# Editing a minibinder against a DUF4252 domain-containing protein

The target was a DUF4252 domain-containing protein from Flavobacteriales.

Target sequence: MRTLLTTFAFLLISALSFGQIEFDKIYASPSEDGATQYLRIYEDGLVLMVATKDDISQVKEYFTKESEGKTGVVLYKSQSKIKEGKKASFVLENDGNKINCIAQGMGTTLTLVMMSPTMGKQQKDFKVIE

Starting binder sequence: MSLEEFKEEVIRYFLSLREIYYEIFGDEFLDKEEFENAVENADNPEELEQLVELIEYVFEQDLRRYLRRRRQ

A model of the two together, with the target as the first chain:
């Protein structure tokens, strides 16, 4: 029935809170200590994270999936690639240190909930900067 | 309980939460494979406990947002 199919499609769109996670982007979340957290999601779903006082032009030099970071900067990489969707679950790792993460798209922002043994639970909002 | 047995319990719980989430929101909670991979890669029970706390927190936050929107 055309009416039923049209109604179902309309209800499906209306019932959802929209906010797909945008891939091929760099996100930033400012910190009170003058550092910025940067999150990068590659087109293929690999996720990188770093916290640094470097400006974005410096960050771009080492914030790549091929990089090992630089002295004084801890570069986290996801253990696996995330899929497209409104939410993603992944583990960030650097040298055996793990952060369990859930990311959620929120329109023009991304909310990241992070959990690690040493820091407990943290929630940060990230905004696309590129 | 062994680490492998605990992983199985966490996965069963997660799948139950996915069913409940779908009934409430009509939407997928988390990608099944993504979360299962995180569980399989856990090295100790503390990491598994954190994964459970993480999915519970996110579920609760979505529920709170949903209920607030309904009041408006």
């Amino acid at each position: 029935m055309r009416t039923l199919l049209t109604t179902f499609a309309f209800l499906l769109i209306s019932a959802l809170s929209f906010g797909q996670i945008e891939f091929d982007k760099i996100y930033a979340s400012p910190s009170e200590d003058g550092a910025t957290q940067y999150l990068r999601i590659y087109e293929d779903g690999l996720v990188l994270m770093v916290a640094t006082k470097d400006d974005i032009s410096q960050v771009k030099e080492y914030f790549t999936k091929e990089s090992e970071g630089k002295t004084g900067v801890v570069l986290y990489k996801s253990q696996s690639k995330i899929k497209e969707g409104k939410k993603a679950s992944f583990v960030l790792e650097n040298d055996g240190n793990k952060i369990n993460c859930i990311a959620q798209g929120m329109g023009t922002t991304l909310t990241l909930v992070m959990m690690s043994p040493t820091m407990g639970k943290q929630q940060k909002d990230f905004k696309v900067i590129e | 309980m062994s680490l492998e047995e605990f992983k199985e319990e966490v996965i069963r719980y997660f799948l139950s939460l996915r069913e409940i989430y779908y009934e409430i929101f009509g939407d997928e909670f988390l990608d099944k494979e993504e979360f299962e991979n995180a569980v399989e890669n856990a090295d100790n029970p503390e990491e598994l406990e954190q994964l459970v706390e993480l999915i519970e927190y996110v579920f609760e936050q979505d529920l709170r947002r949903y209920l607030r929107r309904r009041r408006q």

All structures and binding changes here were computed predictions, not lab measurements.

## Design 1

In terms of predicted binding, changing L to E at position 54 and Y to S at position 57 made the binder far inferior to the starting sequence. Both sat on the binder's third helix. L54 had rested against target N100, C101, I102 and V113, while Y57 had covered target V113 and K121 and hydrogen-bonded to Q123. No reliable pose emerged, plausibly because a largely nonpolar patch now faced a charge and had lost its aromatic cover.

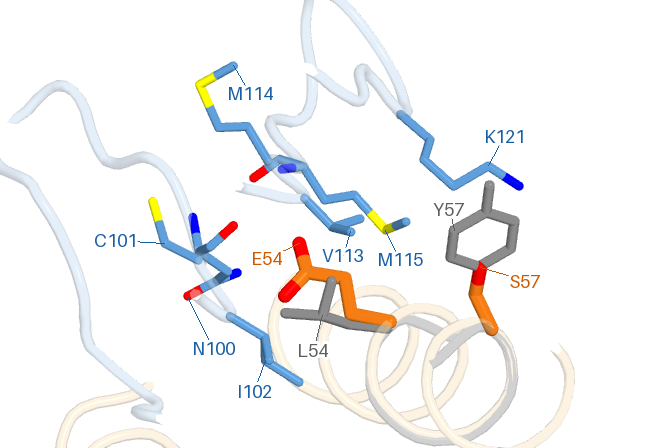
L to E at 54 and Y to S at 57 are overlaid on the earlier pose, with old side chains gray, new ones orange and target residues, including I102, V113 and K121, blue. Here and below, any dashes link polar atoms that lie close in one sampled model; only those that persist from model to model count as bonds in the text.

## Design 2

What L to A at position 30 and D to F at position 31 did, basically, was sharply reduce predicted binding. In this binder loop, L30 had leaned on target K87 and I102, and D31 had formed a salt bridge with target K83. Alanine has less reach and phenylalanine has no charge, so either could explain why the binder no longer docked convincingly.

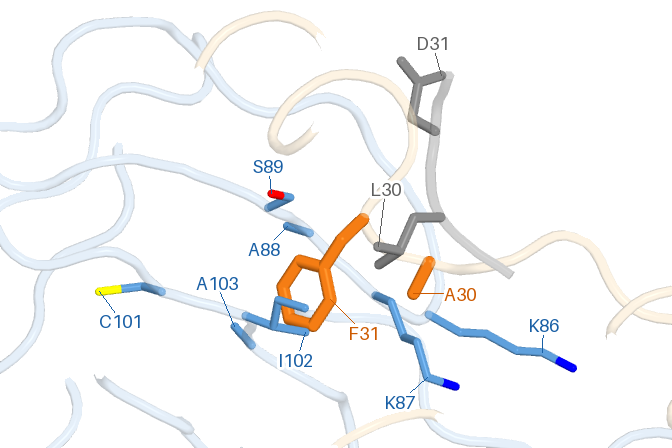
L to A at 30 and D to F at 31 are overlaid on the earlier pose near target K86, K87 and I102.

## Design 3

After Y to G at position 57 and R to E at position 65, the binder was expected to bind far more loosely. G57 only grazed target K121, losing tyrosine's contacts with target V113 and Q123, and binder F35 came off target S89. R65 had merely brushed target Q104 and M106, and E65 made no lasting contact. The missing ring seemed the likelier cause, and glycine may also have destabilized the third helix.

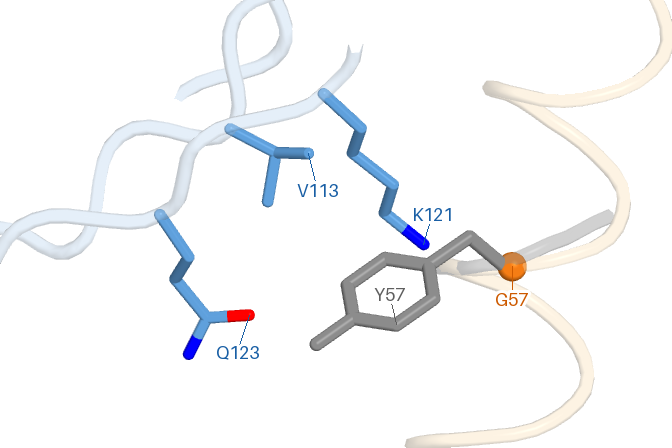
Y to G at 57 is shown with target V113, K121 and Q123.

## Design 4

With L to H at position 51 and D to Q at position 62, the modelled complex seemed much more loosely bound. On the binder's third helix, L51 had lain against target N100 and D62 had paired with target K87. The edits made the first site more polar and neutralized the second, but the pose was too uncertain to show which mattered.

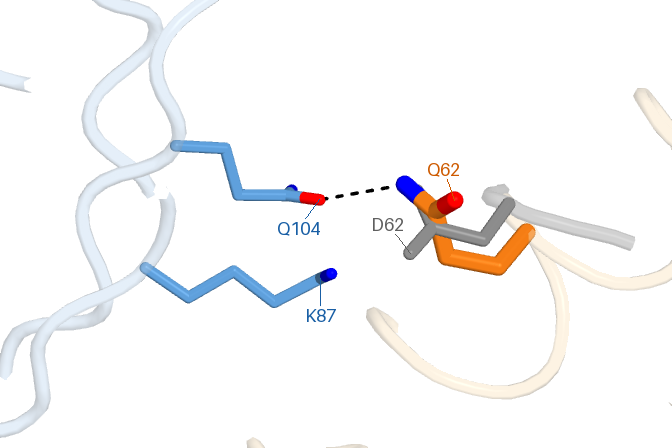
D to Q at 62 is shown with target K87 and Q104.

## Design 5

For binding the target, Q to S at position 50 and E to R at position 53 were predicted to make the binder superior to the parent sequence. Binder Q50 had lain along target M115, S116 and P117. The smaller serine stayed against S116 and P117 while hydrogen-bonding to target N100 and the M115 backbone. R53 touched M115, as the glutamate had.

Nearby, binder E46 reached target P117, L54 reached M115 and E47 gained a backbone hydrogen bond with N100, although binder F35 slipped from target S89. A short side chain may have let the third helix settle closer. Both edits were carried forward as the new parent sequence.

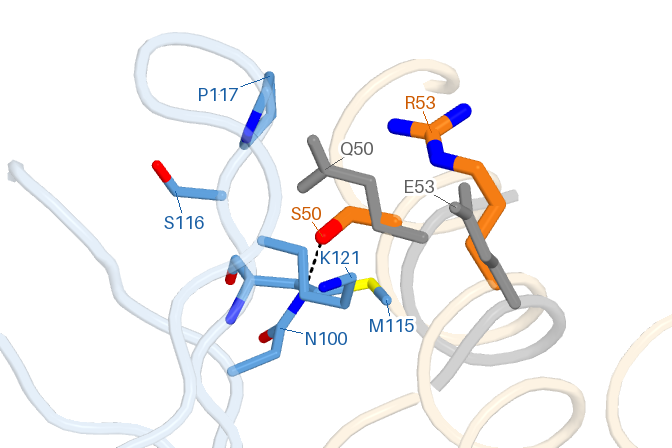
Q to S at 50 and E to R at 53 are shown with target N100, M115, S116 and P117.

## Design 6

The net effect of E to F at position 46 and D to W at position 62 was to leave predicted binding about as it was. F46 kept the contact with target P117. W62 traded the salt bridge to target K87 for packing against K87, I102 and Q104, plus a hydrogen bond to Q104. Among other shifts in the binder loop, D27 switched from target K86 to K87, and L30 left K87. Gains and losses may have cancelled, and neither edit was kept.

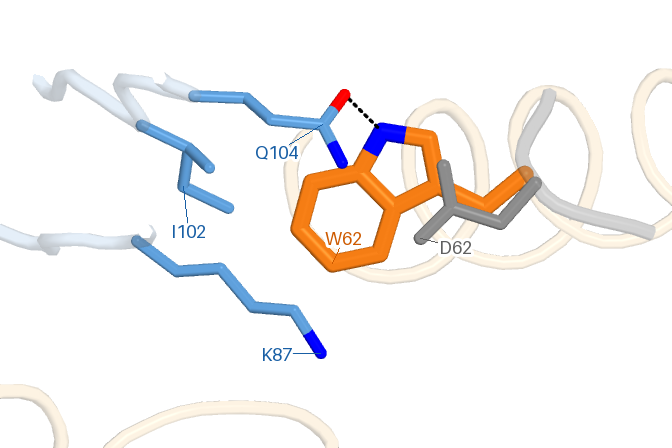
D to W at 62 is shown with target K87, I102 and Q104.

## Design 7

After E to K at position 33 and L to Q at position 54, the binder was predicted to bind much more loosely, and its placement became unreliable. E33, on the second helix, had paired with target K83, which lysine would tend to repel. L54 had nestled among target N100, C101, I102, V113 and M115. As in design 1, a polar residue at 54 accompanied a large loss, suggesting that this site needed a hydrophobic side chain.

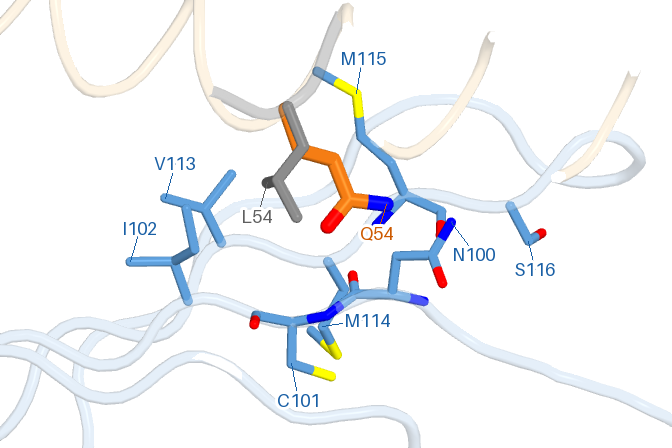
L to Q at 54 is overlaid on the earlier pose near target I102, V113 and M115.

## Design 8

With F to A at position 35 and S to K at position 50, the computed complex seemed far more loosely bound. No dependable pose remained. A long, charged lysine may not have fitted where serine had approached target N100 and M115 through P117. Binder F35 had only skimmed target S89, though removing its ring could have disturbed the binder's own fold.

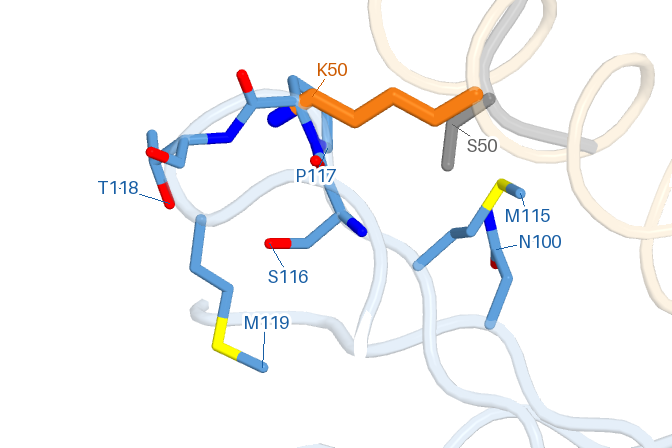
S to K at 50 is overlaid on the earlier pose near target N100, M115, S116 and P117.

## Design 9

In predicted binding, D to E at position 27 and S to D at position 50 left the binder inferior to the parent sequence. E27 preserved the loop's salt bridge with target K86. D50 touched target M115 but lost serine's hydrogen bonds and its contacts with S116 and P117. Binder E47 also lost its bond to target N100, and Y57 came off M115, while F35 regained S89. The losses pointed to a carboxylate fitting poorly at position 50.

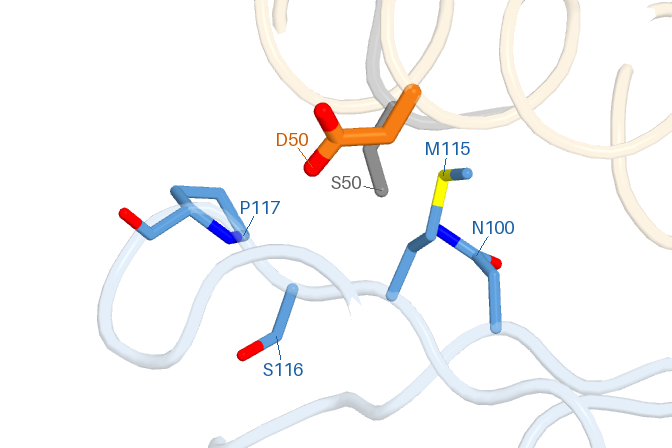
S to D at 50 is shown with target N100, M115, S116 and P117.

## Design 10

What D to N at position 31 and R to L at position 65 did was leave modelled binding essentially unchanged. N31 gave up the salt bridge and only brushed target K83, while L65 lost arginine's faint contact with target Q104. Hydrogen bonds from binder Y21 to target K87 and binder E47 to target N100 also disappeared. These interactions therefore looked dispensable, perhaps because binder E33 still paired with K83. The parent sequence was retained.

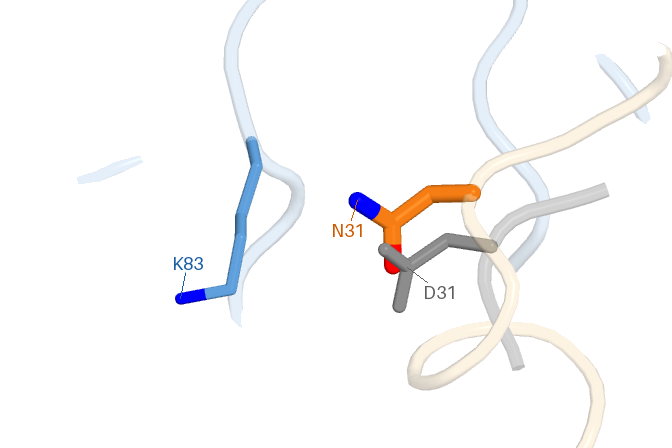
D to N at 31 is shown with target K83.

## Design 11

After L to Y at position 30 and V to M at position 58, the binder was expected to hold on far more weakly. Binder L30 and V58 had converged on target I102 from the loop and third helix, also touching target K87 and V113 respectively. Both replacements were larger, so crowding was a reasonable guess, though there was no trustworthy pose to confirm it.

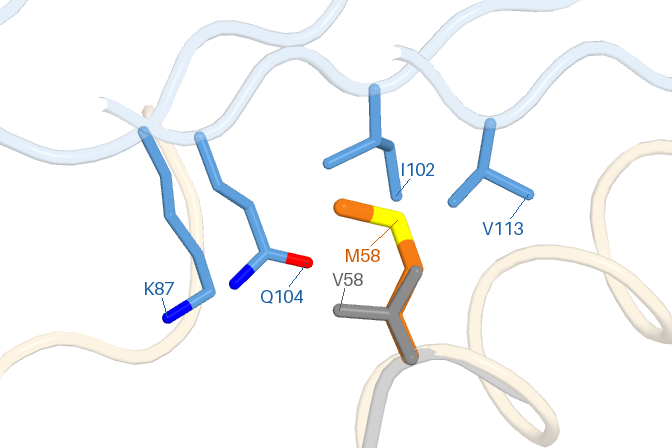
V to M at 58 is overlaid on the earlier pose near target K87, I102, Q104 and V113.

## Design 12

With E to K at position 33 and E to N at position 46, the modelled complex seemed more loosely bound. K33 lost the salt bridge to target K83 and found no stable partner. N46 still touched target P117, although binder E47 lost its backbone bond to target N100. Charge reversal was the likelier cause. Since the same reversal appeared in design 7, the larger drop there probably owed much to glutamine at 54.

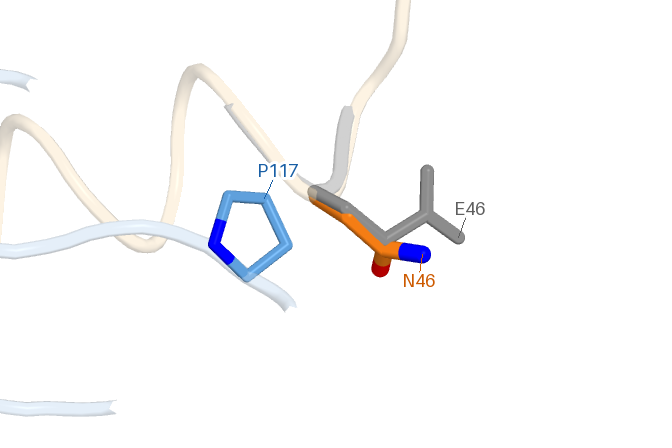
E to N at 46 is shown with target P117.

## Design 13

In terms of computed binding, E to Y at position 34 and Q to L at position 61 made the binder greatly inferior to the parent sequence. From the second helix, E34 had lain against target I82 and S89 and hydrogen-bonded to the backbone of K83 and S89. Binder Q61 had hydrogen-bonded to target Q123. The variant could not be placed reliably, perhaps because tyrosine could not reproduce the carboxylate's geometry and leucine's side chain cannot hydrogen-bond.

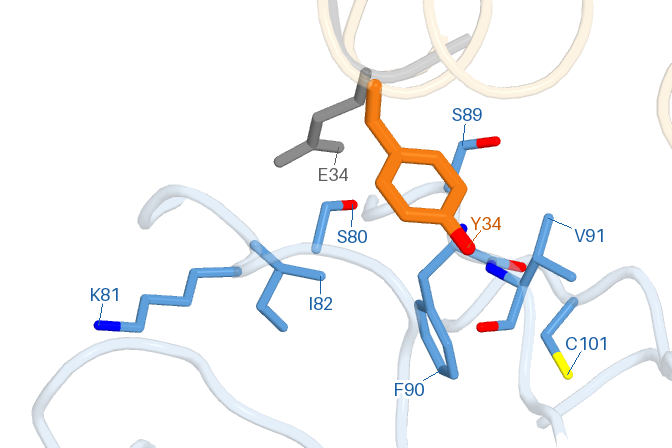
E to Y at 34 is overlaid on the earlier pose near target I82, S89 and V91.

## Design 14

Basically, D to K at position 31 and L to F at position 51 reduced predicted binding. K31 stayed against target K83, exchanging the salt bridge for hydrogen bonds to the backbone of target E84 and K87. F51 touched target N100, as leucine had. Binder F29 and E47 gained contacts with target K87 and P117 respectively, while binder Y21 lost its bond to K87. The contacts did not clearly explain the drop, though repulsion among lysines or extra bulk at 51 could have contributed.

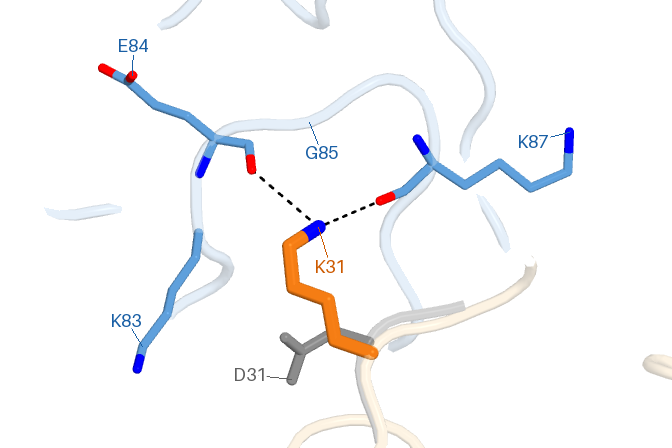
D to K at 31 is shown with target K83, E84, G85 and K87.

## Design 15

After E to I at position 34 and R to Y at position 53, the binder was predicted to bind far more loosely, with no well-defined pose. R53 had rested on target M115, and tyrosine's effect there could not be separated out. Isoleucine could not supply E34's hydrogen bonds to the target backbone at K83 and S89. Together with design 13, this suggested that the glutamate was an anchor.

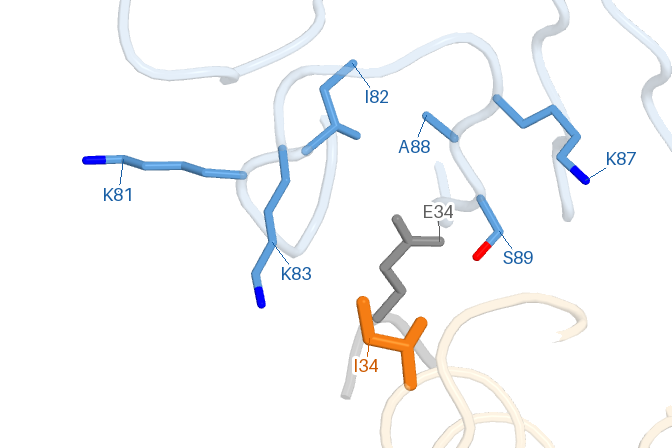
E to I at 34 is shown with target I82, K83, A88 and S89.

## Design 16

With L to I at position 30 and A to S at position 38, the modelled complex seemed more tightly bound. On the second helix, A38 had hardly reached target V91, whereas serine's hydroxyl hydrogen-bonded to target S89. I30 kept the contact with target I102, and neighbouring F29 took over the packing against target K87. Binder E47 reached target P117, while S50 lost its bond to target N100.

The new hydrogen bond, a better-seated loop or both could have produced the gain. Both edits joined the parent sequence.

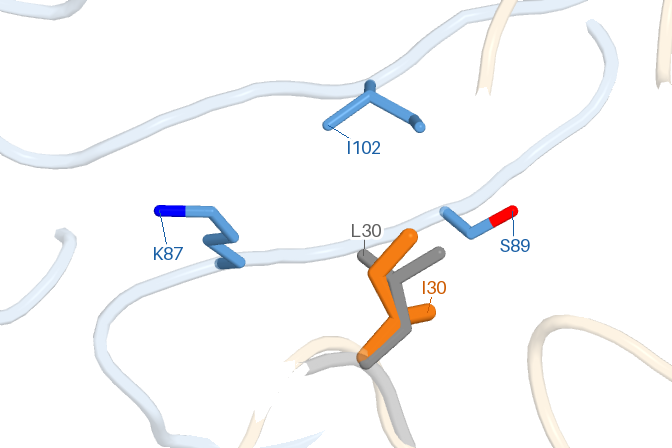
L to I at 30 is shown with target K87, S89 and I102.

## Design 17

For predicted binding, E to Q at position 46 and R to E at position 53 put the binder on par with the parent sequence. Q46 still met target P117 and E53 still met target M115, so charge seemed to matter little at either site. Restoring glutamate at 53 without an evident cost also hinted that serine at 50 had driven the gain in design 5. Neither edit was kept.

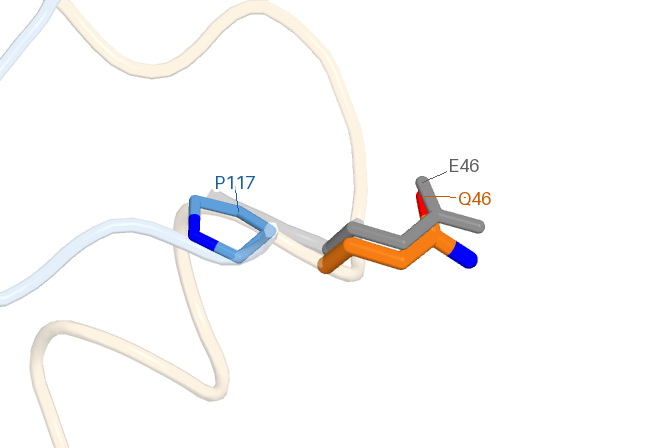
E to Q at 46 is shown with target P117.

## What the predictions favored

Design 16 was the best overall and was predicted to bind far better than the start. It carried L to I at position 30, A to S at position 38, Q to S at position 50 and E to R at position 53.

Final binder sequence: MSLEEFKEEVIRYFLSLREIYYEIFGDEFIDKEEFENSVENADNPEELESLVRLIEYVFEQDLRRYLRRRRQ

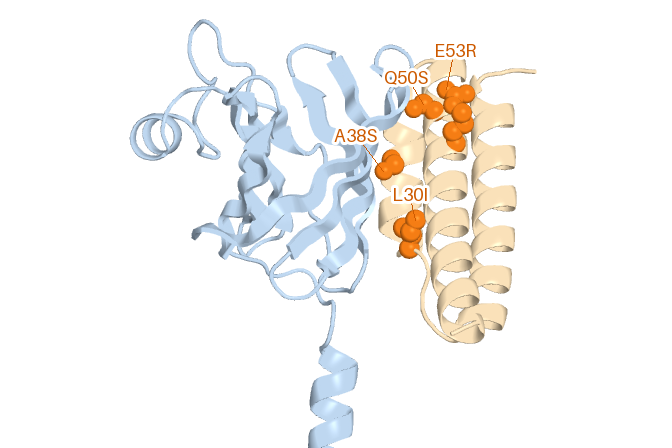
The whole final complex is shown with the target pale blue, the binder pale orange and the side chains that differ from the start as orange spheres.

Because the edits came in pairs, each position's preference remained an inference. The predictions favored hydrophobic cover over the target's strands around I102, V113 and M115, supplied by binder L54, aromatic Y57, and moderately sized I30 and V58. Around that patch, they favored binder E34 for bonding to the target backbone, S38 for reaching target S89, and a small, neutral S50 beside target S116 and P117.

Acidic binder residues complemented the target's lysines: D27 faced K86, D31 and E33 faced K83, D43 and E47 faced K98, and D62 faced K87. The bridges from 31 and 62 appeared replaceable, by asparagine and tryptophan respectively, and binder positions 46, 53 and 65 tolerated some variation. The predictions disfavored designs with polar residues at 54, a missing ring at 57, hydrophobic replacements at 34, charge at 50, lysine at 31 or 33, rings at 51, or marked size changes around 30 and 58.